# Side-chain swaps in a nanobody against a response regulator

The target is a response regulator from Alphaproteobacteria, possibly a single domain of the full protein.

Target sequence: MARVLVVEDEFVIALNASMLLEDEGMLVDTAYDGAEALEMIVSNPPSLIVTDYMMPVMDGLELITALRRQGWRGPIILATAISEDRLPSNYKGGHDAYISKPYMAGDFVSLVKELLARAGQ

The starting binder is a nanobody of 125 residues: EVQLVESGGGLVQPGGSLRLSCAASGFTVSTSAMAWFRQAPGKEREGVSGIITRSGRTYYADSVKGRFTISSDNAKNTVYLQMNSLRPEDTAVYYCARVLSREDRENSGDLLFYWGKGTLVTVSS

The two are predicted to dock like this:
Amino acid sequence: MARVLVVEDEFVIALNASMLLEDEGMLVDTAYDGAEALEMIVSNPPSLIVTDYMMPVMDGLELITALRRQGWRGPIILATAISEDRLPSNYKGGHDAYISKPYMAGDFVSLVKELLARAGQ
Amino acid sequence: EVQLVESGGGLVQPGGSLRLSCAASGFTVSTSAMAWFRQAPGKEREGVSGIITRSGRTYYADSVKGRFTISSDNAKNTVYLQMNSLRPEDTAVYYCARVLSREDRENSGDLLFYWGKGTLVTVSS
Repeated sequence: MARVLVVEDEFVIALNASMLLEDEGMLVDTAYDGAEALEMIVSNPPSLIVTDYMMPVMDGLELITALRRQGWRGPIILATAISEDRLPSNYKGGHDAYISKPYMAGDFVSLVKELLARAGQ
Repeated sequence: EVQLVESGGGLVQPGGSLRLSCAASGFTVSTSAMAWFRQAPGKEREGVSGIITRSGRTYYADSVKGRFTISSDNAKNTVYLQMNSLRPEDTAVYYCARVLSREDRENSGDLLFYWGKGTLVTVSS
């Protein structure tokens, strides 16, 4: 039983992602910015993180960087409308997969399942 | 035959409270995802709160966190929105919505909704 953390500041997008994953039998938590997400991950590490880039307080790239610096090794999906080649040049990576928004429901679910299978066996 | 009937709207002073109800028929709330949206004059409809009733997971827009609470009463097939500490900017028509299941969507990543008729909330001194 996998627990996924969705980090997304837009209510409708967070709700949609959560419904898609819960329909597949996953447990889903949500955080509305990177700082909230960090607190949740430290207290209860998820099996996988899906994060947006553009969020208030702490953005998704800052979140990913902080997690890897702290040694968290779980799979991370970066989900954003910003194309991957337009991410800031100072971002050194750290996500395991990228999906552009808006995404097809099947593509999103398949990607999450693929990464969970690799990580959790 | 799906119907969503909102009630409980009205005029309230800033700082006041209202409880909105959404009575559903033609489907079962307890196996659905439900949401409240609102539309202020001249603005686009925006999400306020949602609930996935199967898991009890709730969702809130930043502007209403800590002030609004969504809940369901499965025996009455009804969803509620408790609105506390109301502000003038909460003035809007509030809509209950059933979030359509994945099989009802055309492989789109976009959410689709079945909408109620709306209930007006006015927050004014």

Both chains are numbered sequentially, without antibody numbering. The site centers on the target helix running from Phe11 to Glu24, flanked by the strand carrying Thr30 and the loop around Tyr103. Nothing here rests on measurement, as all structures and effects are predicted. Each candidate is built on, and compared with, the best design so far, called the template.

## CDR3 and the helix face

Once V99L is introduced, the nanobody becomes a tighter binder in the prediction. Binder Val99 in CDR3 rests on target Met19 alone, whereas the longer leucine also reaches Asn16, which plausibly fills the interface better. Nearby, binder Ala33 gains contact with target Leu15, and binder Ile52 with Glu22. This candidate becomes the template.

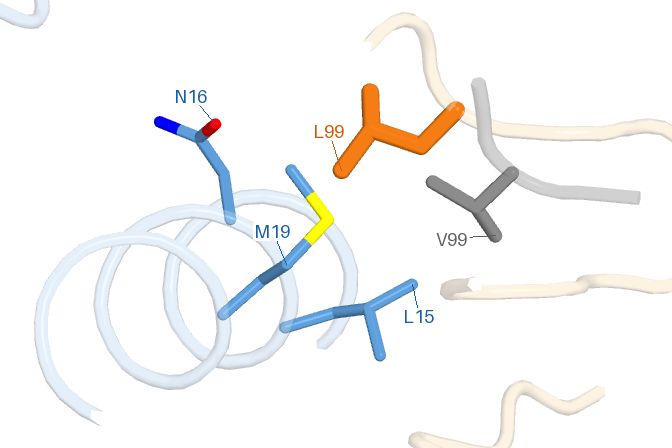
V99L beside target Leu15, Asn16 and Met19, with the old side chain gray, the new one orange and target residues blue. In every panel, a dashed line is a polar contact in that particular model; the description keeps to bonds found in a majority of the models.

According to the prediction, L99S makes the binder worse at holding the target. Serine only grazes target Met19 and gives up Asn16, and is probably too small and polar to cover this surface. Leu99 stays.

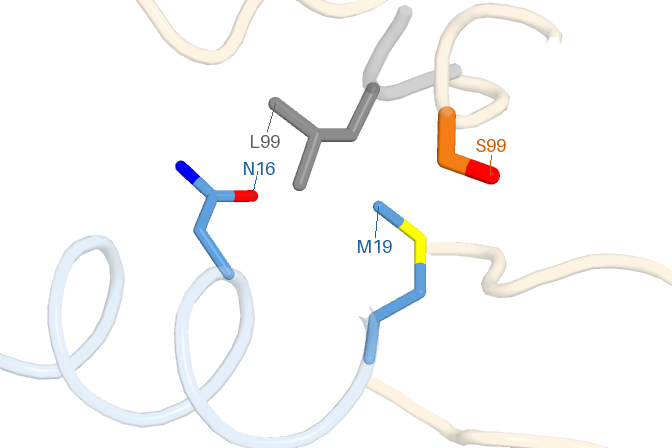
L99S with target Asn16 and Met19.

Relative to the template, the combination of R57A, L99S, S108N and L111N is predicted to strongly disfavor complex formation. Alanine in CDR2 forfeits the hydrogen bonds from Arg57 to target Thr30. In CDR3, Ser99 again falls short, Asn111 loses leucine's packing on target Val12 and Asn16, and Asn108 finds no stable partner. The losses may add up, and the candidate is dropped.

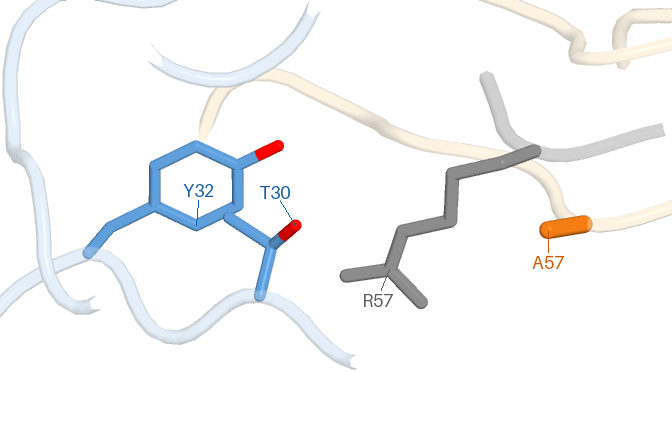
R57A with target Thr30 and Tyr32.

## CDR2 and CDR3 across the site

With T58F applied, modelled binding to the target is greatly reduced. Binder Thr58 in CDR2 only brushes target Tyr32, phenylalanine makes no lasting contact, and binder Ile52 slips off target Glu22. These small changes do not explain so large an effect. Thr58 is retained.

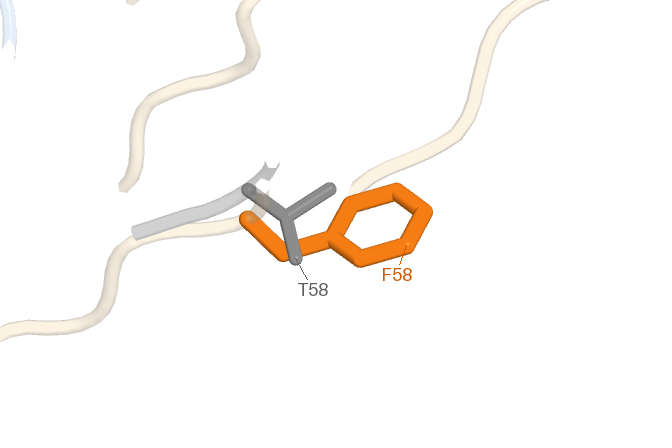
T58F, with no target residue near enough to draw.

Once S55E, R102S, N107G and G109K are introduced together, the nanobody is expected to be a far weaker binder. No reliable complex emerges, so only the old contacts offer clues. Binder Ser55 hydrogen-bonds to target Glu22, which could repel an incoming glutamate. Binder Arg102 pairs with target Glu24 and lies against Leu20, Ala105 and Val109, a span serine is unlikely to match. The other two positions only skim the target loop. All four swaps are discarded.

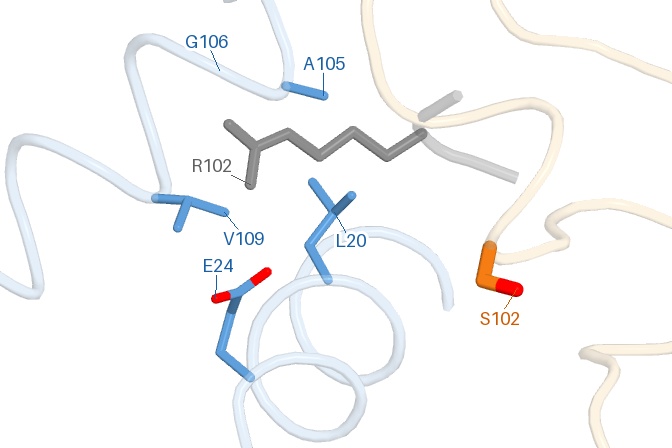
R102S, laid onto the template's pose, with target Leu20, Glu24, Ala105, Gly106 and Val109.

The prediction has L100I making the binder worse at holding the target. Neither side chain at this CDR3 position touches the target consistently, so contacts give no explanation. Leu100 remains.

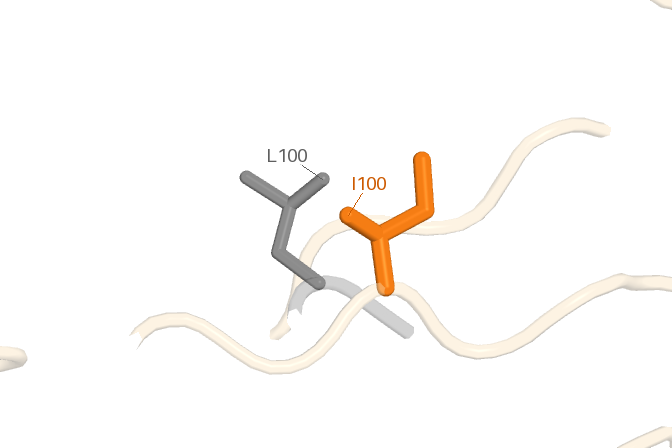
L100I, with no target residue within drawing range.

Compared with the template, I52H with L99T seems to strongly disfavor the modelled complex. The binder no longer settles into a dependable position. In the template, Ile52 in CDR2 covers target Leu15, Ser18, Met19 and Glu22, while Leu99 meets Met19 and Asn16. Both replacements are more polar and may suit the patch around Met19 poorly, though their effects cannot be separated. Neither is kept.

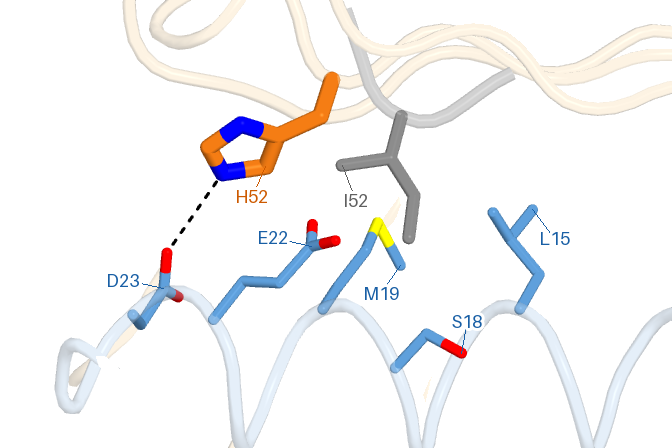
I52H with target Leu15, Ser18, Met19, Glu22 and Asp23.

With L99I applied, binding is predicted to be reduced. Like the original valine, isoleucine touches target Met19 but misses Asn16, and binder Ala33 loses target Leu15. A new salt bridge from binder Lys65 to target Glu36 apparently does not compensate. Since isoleucine and leucine are isomers, shape seems to matter here as well as hydrophobicity. The template keeps leucine.

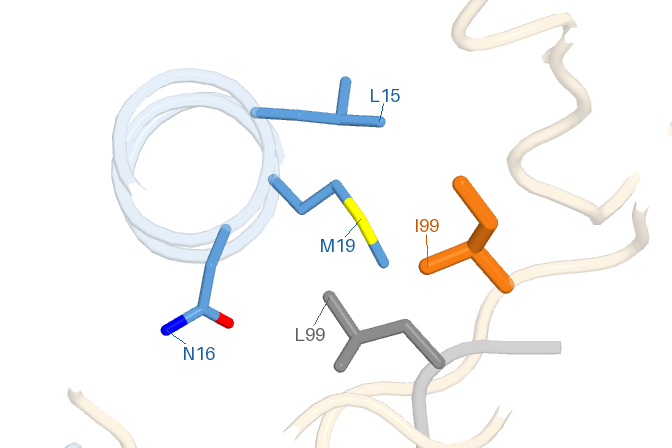
L99I with target Leu15, Asn16 and Met19.

Once Y59K, R102L, R105S and E106K are introduced, the nanobody becomes a much weaker binder by prediction. Its placement is too uncertain to read new contacts. The swaps remove the CDR2 tyrosine that lies on target Phe11, Ala14, Leu15 and Thr30 and hydrogen-bonds to Ser18. They also remove the CDR3 arginines that bond to target Glu24 and Asn16, and reverse a charge near Met104. Any of these could contribute, and the set is rejected.

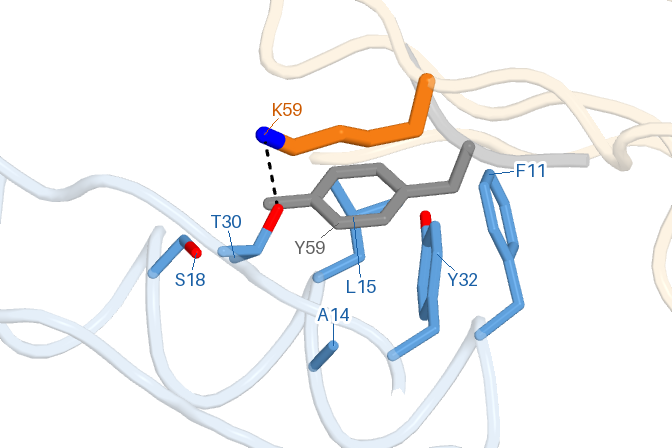
Y59K with target Phe11, Ala14, Leu15, Ser18, Thr30 and Tyr32.

## Around target Phe11, Val12 and Asn16

According to the prediction, G50N with F113L makes the binder far worse at holding the target. No trustworthy arrangement is found. Binder Gly50 in CDR2 lies just within reach of target Phe11, and Phe113 in CDR3 rests on Val12. A polar amide beside Phe11, or the loss of an aromatic ring beside Val12, could be responsible. The template is unchanged.

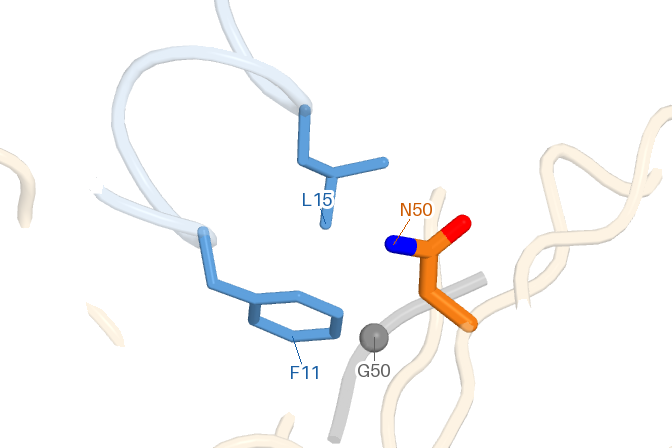
G50N with target Phe11 and Leu15.

Relative to the template, R105I is computed to strongly disfavor complex formation. Binder Arg105 in CDR3 hydrogen-bonds to target Asn16, and with isoleucine there the binding mode becomes uncertain. A wholly nonpolar side chain may suit this spot poorly, although the lost bond need not be the cause. The swap is dropped.

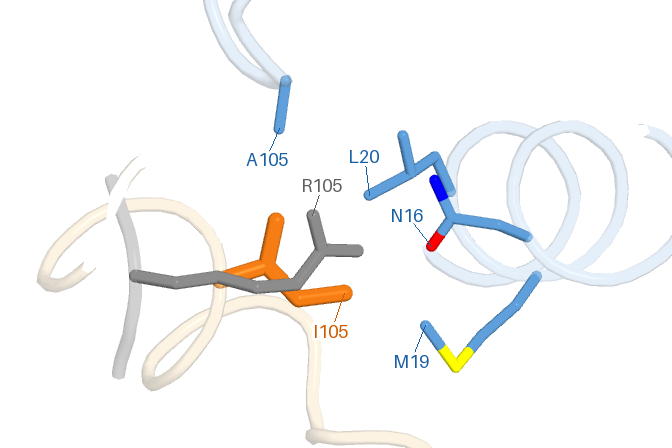
R105I with target Asn16, Met19, Leu20 and Ala105.

With G50W and R105Q applied, predicted binding is greatly enhanced. Where glycine offered no side chain, tryptophan now packs against target Phe11 and Leu15, and glutamine preserves the hydrogen bond to Asn16. Binder Ala35 and Phe37 also close in on Phe11, while Tyr59 gives up target Ala14, Leu15 and Ser18. Burial of the hydrophobic patch is a plausible explanation, but neither swap is tested alone. Both enter the template.

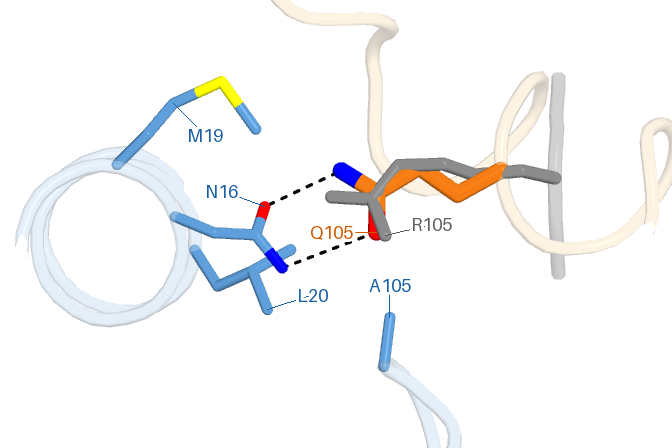
R105Q with target Asn16, Met19, Leu20 and Ala105.

Once R57S, Q105T, L111I and L112K are introduced, the nanobody is modelled as a tighter binder. Binder Leu111 has no persistent contact in this template, whereas isoleucine nestles against target Val12, Ile13 and Asn16. Ser57 replaces arginine's salt bridge to target Glu22 with a hydrogen bond and releases Val28 and Thr30, while binder Trp50 and Tyr59 take up contact with Thr30. Lys112 has no regular partner. Binder Thr105 and Leu99 both let go of target Asn16, so those contacts appear dispensable here. The new packing may outweigh the losses, and all four swaps carry forward as a set.

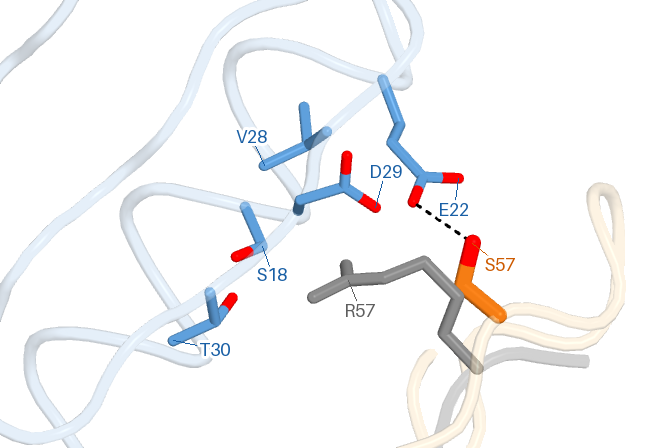
R57S with target Ser18, Glu22, Val28, Asp29 and Thr30.

By prediction, S32L with I111W leaves the binder far worse at holding the target. Leu32 in CDR1 loses serine's faint contact with target Met19. Trp111 hydrogen-bonds to target Asn16 but abandons Val12 and Ile13, while binder Asn107 loses target Met104 and Ser108 loses its backbone bond to Tyr103. The bulky ring may displace CDR3, though S32L could share the blame. Neither is adopted.

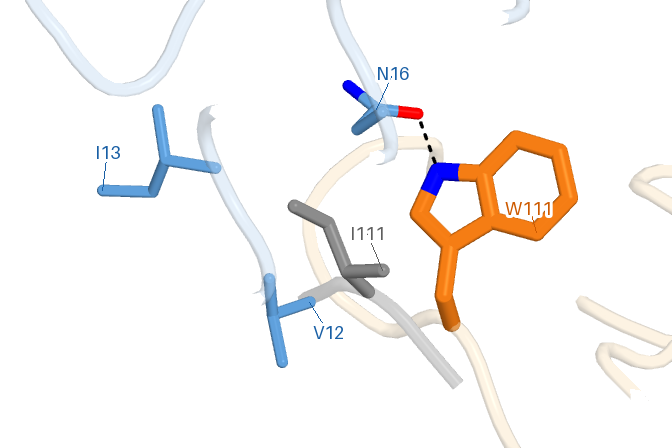
I111W with target Val12, Ile13 and Asn16.

Against the template, L99G seems to strongly disfavor the predicted complex. Glycine scarcely reaches target Met19, and binder Ala35, Phe37 and Asn107 lose target Phe11, Val12 and Met104, respectively. Removing the side chain probably leaves a gap and loosens CDR3, which new contacts from CDR2 fail to offset. Leu99 is retained.

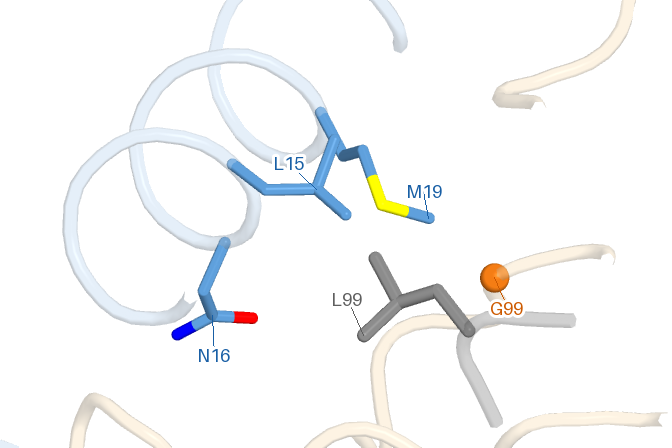
L99G with target Leu15, Asn16 and Met19.

## The assembled interface

The best design differs from the start by G50W, R57S, V99L, R105T, L111I and L112K. It is predicted to bind far better, with a confidently modelled interface.

Final sequence: EVQLVESGGGLVQPGGSLRLSCAASGFTVSTSAMAWFRQAPGKEREGVSWIITRSGSTYYADSVKGRFTISSDNAKNTVYLQMNSLRPEDTAVYYCARLLSREDTENSGDIKFYWGKGTLVTVSS

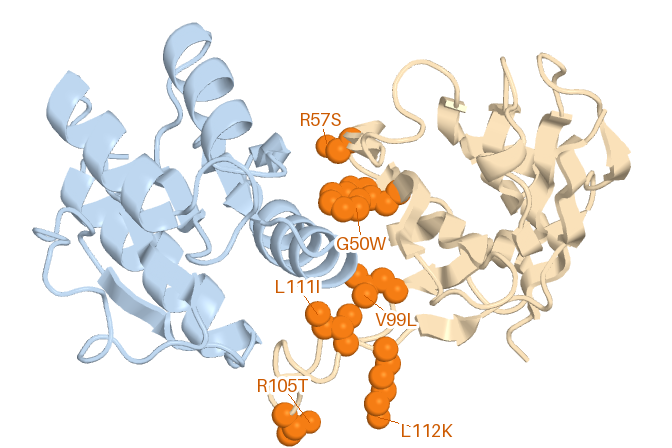
The final complex, with the target pale blue, the binder pale orange and side chains that differ from the start as orange spheres.

The predictions favor close hydrophobic coverage of the target helix. Binder Trp50 covers target Phe11 and Leu15, Ile52 and Leu99 meet Met19, Ile111 fits against Val12 and Ile13, and Phe37, Tyr59 and Phe113 add aromatic packing. The evidence is clearest at position 99, where leucine outperforms valine, isoleucine, serine and glycine. Support for Trp50 and Ile111 comes only from combined swaps.

Around this core, the favored design answers the target's acids with basic or hydroxyl side chains: binder Arg54 pairs with Asp23, Arg102 with Glu24, Lys65 with Glu36, and Ser55 and Ser57 with Glu22. Binder Asn107 and Ser108 hold the target loop around Tyr103.

The predictions argue against phenylalanine at binder position 58 and isoleucine at 100 or 105. Less certainly, they disfavor polar replacements at 50 and 52, an acid at 55, loss of Arg102, and tryptophan at 111.